Biochemist: The target is methylated-DNA--protein-cysteine methyltransferase, with this sequence: MKIGYDIYDSPIGLIHVVVDEIGARKVEIFEEDWIKYKNKHEFILKDVELCKDVILQLDEYFKGKRKNFSIPLSIEGTQFRKKVWEALQDIPYGETRNYLQIAEAIGNPKAVRAVGQANRSNQLPIIIPCHRVIGKSGNLVGFAGNRTPTQKLLLEIEGVNVDK

The starting binder is a nanobody, numbered sequentially along its chain: EVQLVESGGGLVQPGRSLTLSCAASGFTVDLALMTWYRQAPGKQRELVAFIGKEWIKYADSVKGRFTISRDNAKNSIYLQMNSLRPEDTALYYCAAFVGGGGGYPEPQWYWGQGTQVTVSS

In silico complex, binder last:
């Protein structure tokens, strides 16, 4: 199985990407979480060429030259979770949604709590823009285990004014 | 301990210039994303500009008039504000996004106390 990782030095810190033969498999934006992941997957070695397109598109995103990713995704999850992640990808750059709006978009407005759980389980933050989901009052919630300082920066890079 | 200390604010006439300074301690500015924000009375705080390792960005309202810069030797950032307008009147904050690499524990925002800029005829 072809699989590798590489590192992008970004405004939010070091971003580790894992790419396999299908596509982007993991984006890890917090170093302690990467250490845990790498310890469980020691066989995954650095592969600059395999990760090249993902790294390029992340660089373009952070430099303001890319608003949409064009990357094959290697994600696993239930049909419900995949529908949520697809709906997240439909949130335009520089816009936000709340969990109810996502639940409505997937045709299941009663599933708000489950949508939140799916949003938090996102393997590919930034590429699948879970940071664009905020609370109904505009408050920051649920991004990467409540990592709101990083969510604020991502939103402000996209031109969303976050006053908290 | 992280500290950000702004200076250079004041009262100026429209069309004039000011330079704001922010001295940082407790971290090195070249390892952080350094920012200027402003908050006008009755309005939300808004991003004015940021400067990182390879990234510089300006709000549309100030582009072409304001310049952010960094002096690593003085561990400071600056905001050169030219062609000032009454709508630039605000409390200007220096802020820093620090962490996420190099052994620093968690990404955090740090804020200065602000320096007032008033543009009036």
């Amino acid at each position: 199985m072809k699989i590798g990782y590489d590192i992008y030095d970004s405004p939010i810190g070091l971003i580790h990407v894992v790419v396999d033969e299908i596509g982007a498999r993991k984006v890890e934006i917090f170093e302690e979480d990467w250490i845990k992941y790498k310890n469980k997957h020691e066989f995954i070695l650095k592969d600059v060429e395999l990760c090249k397109d993902v790294i390029l598109q992340l660089d373009e995103y952070f430099k303001g030259k890319r608003k949409n990713f064009s990357i094959p995704l290697s994600i696993e999850g239930t049909q419900f979770r995949k529908k949520v992640w697809e709906a997240l990808q439909d949130i335009p750059y520089g816009e936000t949604r709340n969990y109810l709006q996502i639940a409505e978009a997937i045709g299941n407005p009663k599933a708000v709590r489950a949508v939140g759980q799916a949003n938090r389980s996102n393997q590919l933050p930034i590429i699948i823009p879970c940071h664009r989901v905020i609370g109904k009052s505009g408050n920051l919630v649920g991004f990467a285990g409540n990592r709101t300082p990083t969510q604020k920066l991502l939103l402000e890079i996209e031109g969303v004014n976050v006053d908290k | 301990e992280v500290q950000l200390v702004e200076s250079g604010g004041g009262l100026v006439q429209p069309g004039r210039s000011l330079t704001l300074s922010c001295a940082a301690s407790g971290f090195t500015v070249d390892l952080a994303l350094m920012t200027w924000y402003r908050q006008a009375p009755g309005k939300q705080r808004e991003l004015v500009a940021f400067i990182g390792k390879e990234w510089i960005k300006y709000a549309d309202s100030v582009k072409g008039r304001f310049t952010i810069s960094r002096d690593n030797a003085k561990n400071s950032i600056y905001l050169q504000m030219n062609s000032l307008r009454p709508e630039d009147t605000a409390l200007y904050y220096c802020a820093a996004f620090v962490g996420g690499g190099g052994g620093y524990p968690e990404p955090q925002w740090y804020w200065g106390q602000g320096t007032q800029v008033t543009v009036s005829s």

Structural biologist: All the structures and binding effects we discuss are computed, and none is measured.

Biochemist: What happens with W55Y and F97Y together? The binder's Trp55, in CDR2, rests against target Asp9, Ser10, Pro11, Phe62 and Lys63, and its Phe97, in CDR3, against target Ile12, Pro149, Thr150 and Leu153.

Structural biologist: Predicted affinity is much lower, and no reliable bound arrangement emerges. Both positions stay aromatic, so ring shape or the added hydroxyls may matter, but I can't separate the two mutations.

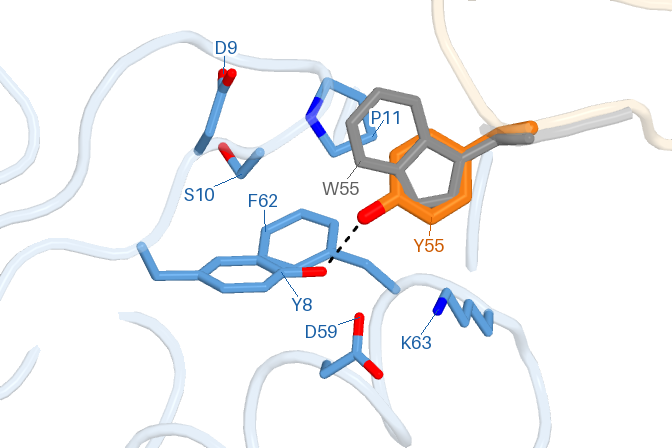
W55Y is shown with the old side chain gray, the new one orange, and target residues, including Pro11, Phe62 and Lys63, blue. Each close-up shows one of several predicted models, with close polar atoms joined by dashes; the discussion ignores those that don't recur across predictions.

Biochemist: What about W55N alone, facing that patch around target Pro11 and Phe62?

Structural biologist: The calculation strongly disfavors it and cannot place the binder with confidence. A small, polar asparagine probably cannot cover the surface that tryptophan's double ring spans.

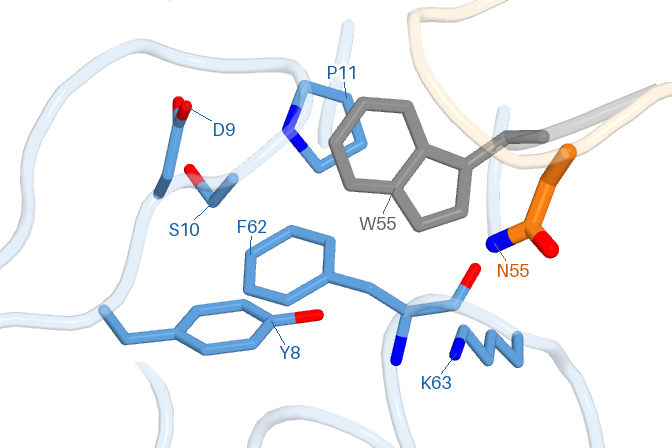
W55N is overlaid on the parent pose beside target Pro11, Phe62 and Lys63.

Biochemist: And W55F, which offers the same patch a nonpolar ring?

Structural biologist: By the model, it is far less likely to bind, again without a dependable pose. Aromatic character seems insufficient, which points to the indole's size, shape or NH group.

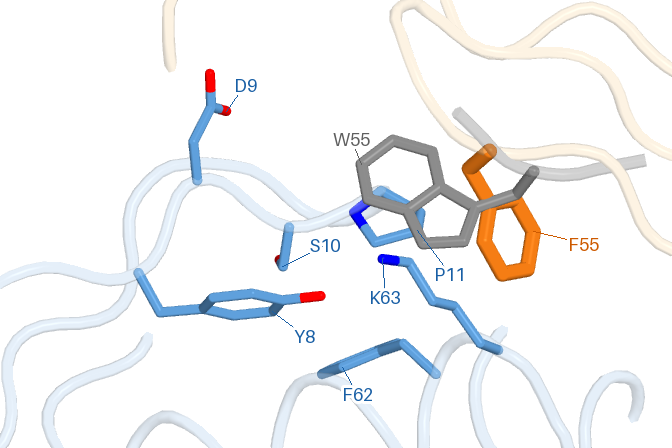
W55F appears with target Asp9, Pro11, Phe62 and Lys63.

Biochemist: How do G100T and E106N fare in CDR3? The binder's Gly100 grazes target Ile12, Gly13 and Leu14, while its Glu106 forms a salt bridge with target Arg147 but lies near the similarly charged Glu32.

Structural biologist: Predicted affinity is about unchanged, so the parent sequence stays. Thr100 makes a backbone-to-backbone hydrogen bond with target Leu14, bonds to the Ile29 backbone and touches Phe30. Asn106 has no lasting contact. Gains at one position may offset the lost salt bridge at the other.

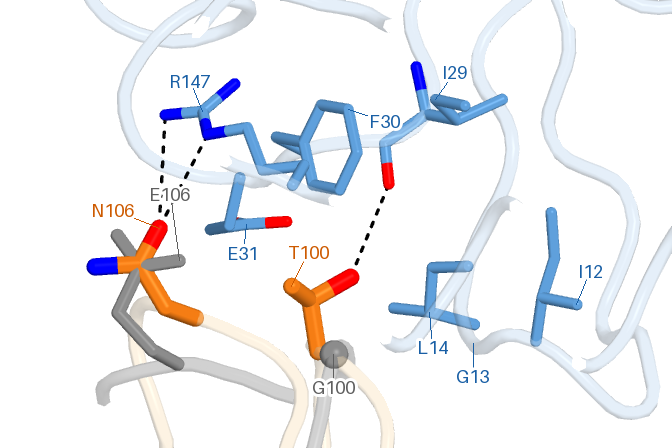
G100T and E106N are drawn with target Leu14, Ile29, Phe30 and Arg147.

Biochemist: In CDR1, Leu33 sits against target Pro11 and Leu153. What does L33F do?

Structural biologist: The predicted effect is negative. Phe33 keeps both partners and reaches target Ile157. Nearby, CDR2 gains contacts around target Phe62 and Lys63, but binder Lys53 loses its salt bridge to Asp9, and Trp55 also leaves Asp9. The larger ring may nudge that loop into a poorer fit.

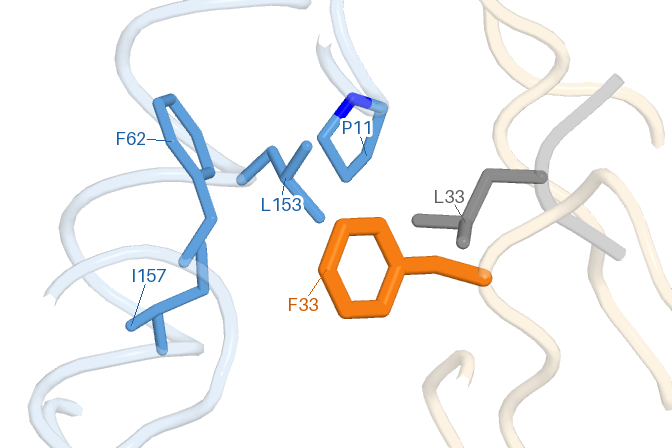
L33F is shown among target Pro11, Phe62, Leu153 and Ile157.

Biochemist: What of F97G with Q108I? The binder's Phe97 lies on the patch around target Ile12 and Leu153, and Gln108, also in CDR3, only brushes target Pro149.

Structural biologist: This variant is heavily disfavored by the calculation, with no trustworthy complex. Removing a ring from a largely nonpolar patch is the likelier cause, though Q108I could contribute.

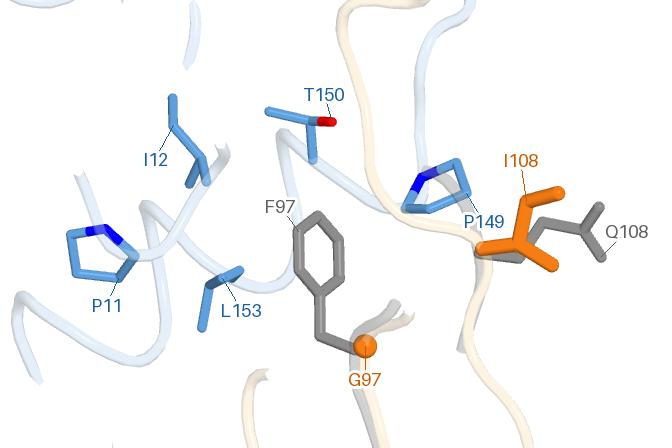
F97G and Q108I are superimposed on the parent pose near target Ile12, Pro149 and Leu153.

Biochemist: Suppose A32L accompanies W55F. Ala32 in CDR1 has no stable target contact, whereas Trp55 covers target Pro11 and Phe62.

Structural biologist: Predicted affinity is far lower, and the binder's placement is uncertain. W55F alone behaves the same way, so A32L shows no sign of compensating.

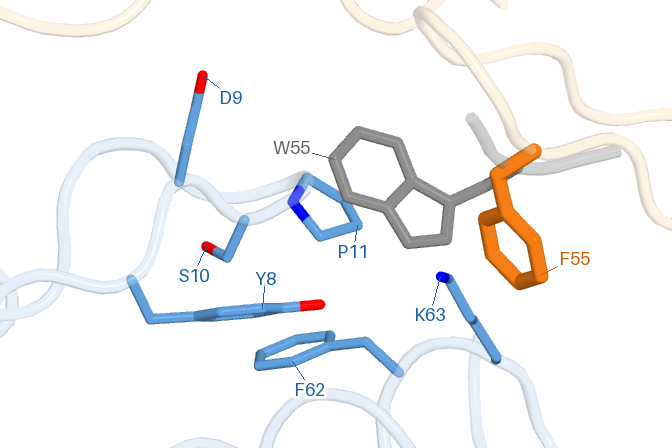
W55F is laid onto the parent pose by target Pro11, Phe62 and Lys63.

Biochemist: And F97I with W109D? The binder's Phe97 and Trp109 share target Pro149 and Leu153. Trp109, in CDR3, also touches target Lys152 and hydrogen-bonds to the Pro149 backbone.

Structural biologist: The predicted effect is strongly negative, leaving no convincing pose. Aspartate might in principle pair with Lys152, but losing both rings probably removes too much nonpolar packing. Their individual shares are unknown.

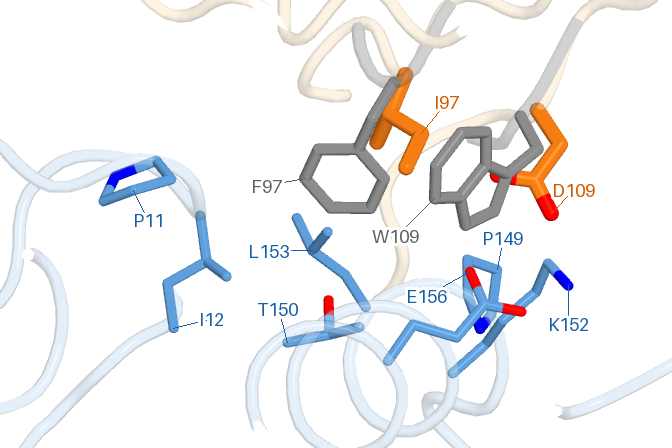
F97I and W109D are overlaid on the parent pose with target Ile12, Pro149, Lys152 and Leu153.

Biochemist: Pro107 in CDR3 leans on target Phe30. How does P107I compare?

Structural biologist: It is less likely to bind, by the model. Ile107 still meets Phe30, but neighboring Glu106 loses its salt bridge to target Arg147, and binder Trp55 loses touch with Asp9. Proline's rigidity may help hold the loop in shape.

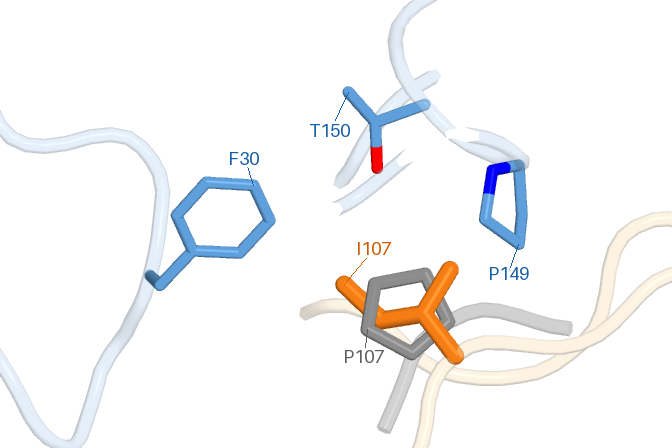
P107I appears with target Phe30, Pro149 and Thr150.

Biochemist: What about L33A with G102R? The binder's Leu33 contacts target Pro11 and Leu153, while Gly102 in CDR3 has no regular partner.

Structural biologist: Predicted affinity is much lower, with no well-defined complex. Alanine could leave a gap where leucine fits, although a bulky, charged arginine might also disturb the glycine-rich loop.

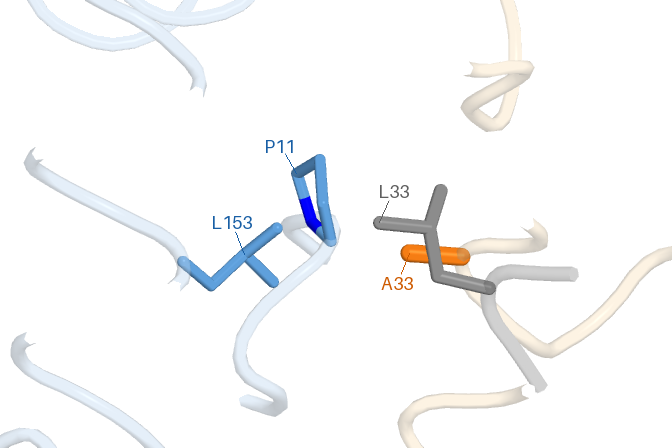
L33A is drawn beside target Pro11 and Leu153.

Biochemist: How does W55L do on the surface around target Pro11, Phe62 and Lys63?

Structural biologist: The calculation strongly disfavors it and finds no reliable pose. Leucine, like phenylalanine, is hydrophobic but smaller than tryptophan, so this patch seems to need the broad indole.

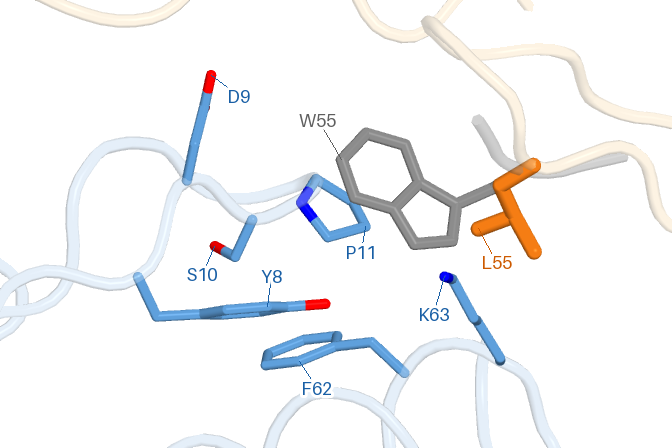
W55L is superimposed on the parent pose near target Pro11, Phe62 and Lys63.

Biochemist: What happens with G100S and W109Y? The binder's Gly100 skims target Ile12 through Leu14, and its Trp109 lies against Pro149, Lys152 and Leu153, bonding to the Pro149 backbone.

Structural biologist: Predicted affinity is much higher, and this variant becomes the parent sequence. Ser100 pairs its backbone with that of target Leu14, hydrogen-bonds to the Ile29 and Glu31 backbones, and touches Phe30 and Glu31. Tyr109 stays against target Pro149 but now hydrogen-bonds to Lys152. In the framework, Tyr37 also gains a bond to Lys152, and Leu47 meets target Glu156. Serine may anchor the loop while tyrosine lets the framework settle closer, but neither mutation can be credited alone.

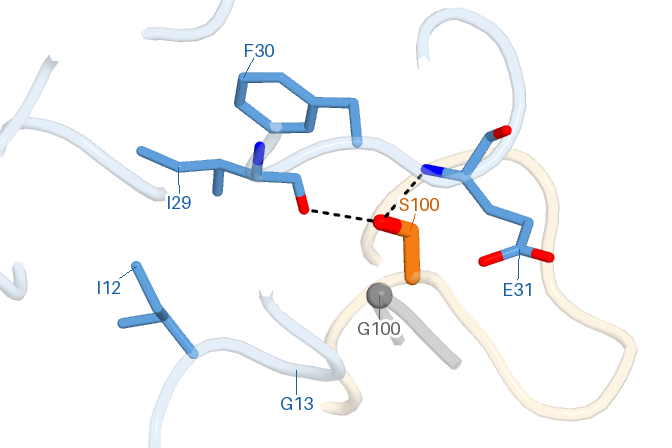
G100S is shown with target Ile12, Gly13, Ile29, Phe30 and Glu31.

Biochemist: Gly52 in CDR2 makes no consistent contact with the target. What does G52Y do?

Structural biologist: The predicted effect is positive, so it joins the parent sequence. Tyr52 hydrogen-bonds to target Asp9 and the Ser10 backbone, and lies against Ser10 and Pro11. Filling unused space with a ring and a hydroxyl apparently outweighs the contacts lost between binder Trp55 and Asp9, and between binder Leu47 and Glu156.

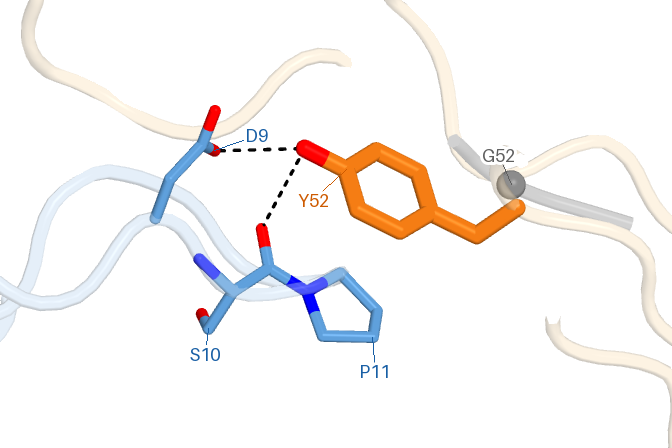
G52Y appears beside target Asp9, Ser10 and Pro11.

Biochemist: And Y52K with K57M? The binder's Tyr52 has those contacts, while Lys57, also in CDR2, touches target Ile157 and hydrogen-bonds to its backbone.

Structural biologist: The pair is disfavored by the calculation. Lys52 retains the Ser10 backbone bond and Pro11 contact but does not engage target Asp9, despite its opposite charge. Met57 touches Ile157 without the hydrogen bond. Either lost bond could explain the decline.

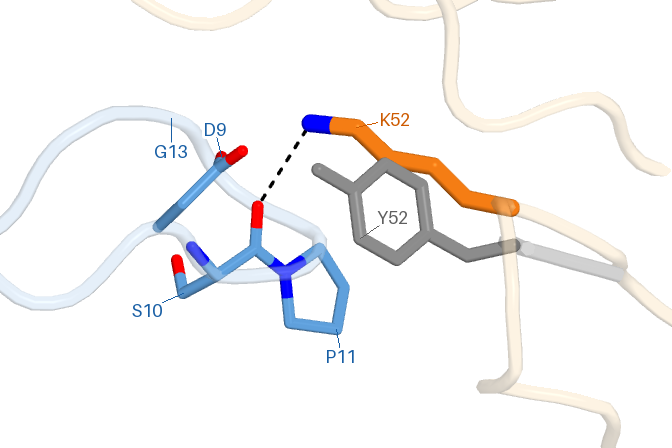
Y52K is drawn with target Asp9, Ser10, Pro11 and Gly13.

Biochemist: How about Y52N with E106V? That changes the ring beside target Asp9 through Pro11 and the glutamate paired with target Arg147.

Structural biologist: By the model, this variant is less likely to bind. Asn52 keeps only the Pro11 contact, Val106 just brushes target Glu32, and binder Lys57 loses its bond to the Ile157 backbone. Any relief of repulsion from Glu32 seems too small to repay the lost interactions.

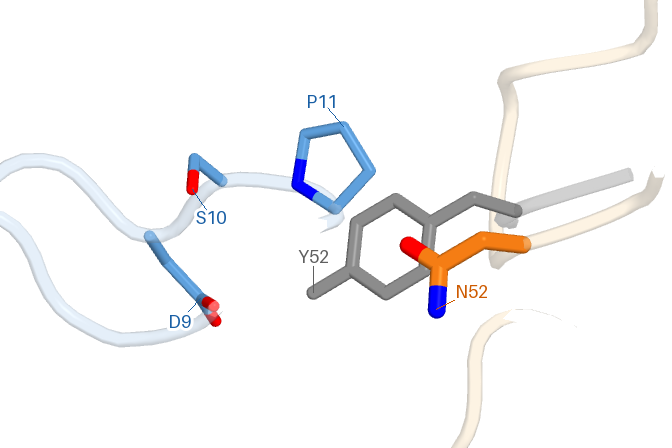
Y52N is shown near target Asp9, Ser10 and Pro11.

Biochemist: What about Y52V with G99Y? The binder's Tyr52 engages target Asp9 through Pro11, and Gly99 in CDR3 lightly touches target Ile12 and Gly13.

Structural biologist: The predicted effect is sharply negative, with no credible pose. Valine cannot make tyrosine's side-chain hydrogen bonds, and a ring at 99 may crowd the target, but the contacts cannot settle the cause.

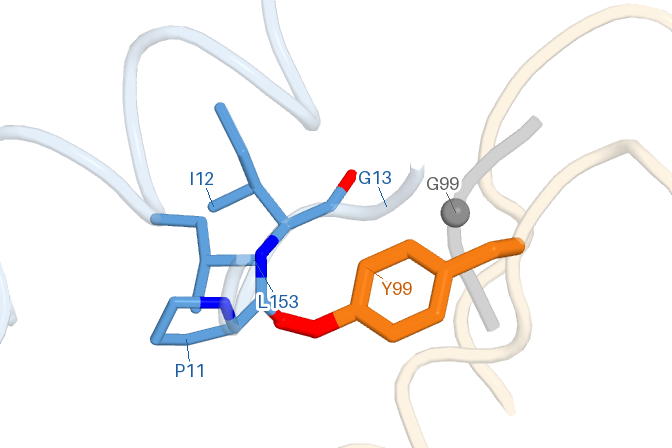
G99Y appears with target Pro11, Ile12, Gly13 and Leu153.

Biochemist: Which design comes out best overall?

Structural biologist: The one carrying G52Y, G100S and W109Y, with a confidently modelled interface and much higher predicted affinity than the start: EVQLVESGGGLVQPGRSLTLSCAASGFTVDLALMTWYRQAPGKQRELVAFIYKEWIKYADSVKGRFTISRDNAKNSIYLQMNSLRPEDTALYYCAAFVGSGGGYPEPQYYWGQGTQVTVSS

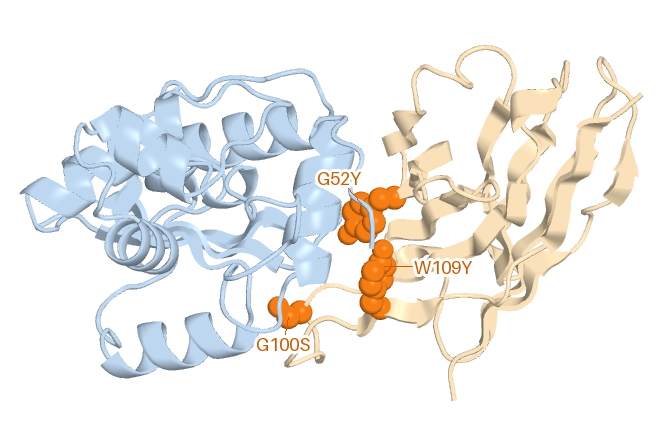
The whole final complex shows the target pale blue, the binder pale orange, and side chains that differ from the start as orange spheres.

Biochemist: So what does this target want from a binder?

Structural biologist: The predictions favor a closely fitted nonpolar core: tryptophan at 55 over target Pro11, Phe62 and Lys63, and leucine at 33 against Pro11 and Leu153. Phenylalanine at 97, by target Ile12 and Leu153, probably belongs too, though that evidence comes from paired mutations.

Around the core, they favor hydrogen bonding: tyrosine at 52 for target Asp9 and Ser10 and, as a pair, serine at 100 for exposed target backbone with tyrosine at 109 for Lys152. They also support keeping binder Pro107 and, less certainly, Lys57 and the Glu106 salt bridge.

They argue against shrinking binder Trp55, resizing Leu33, stripping the rings from positions 52, 97 or 109, and assuming that extra contacts alone improve the fit.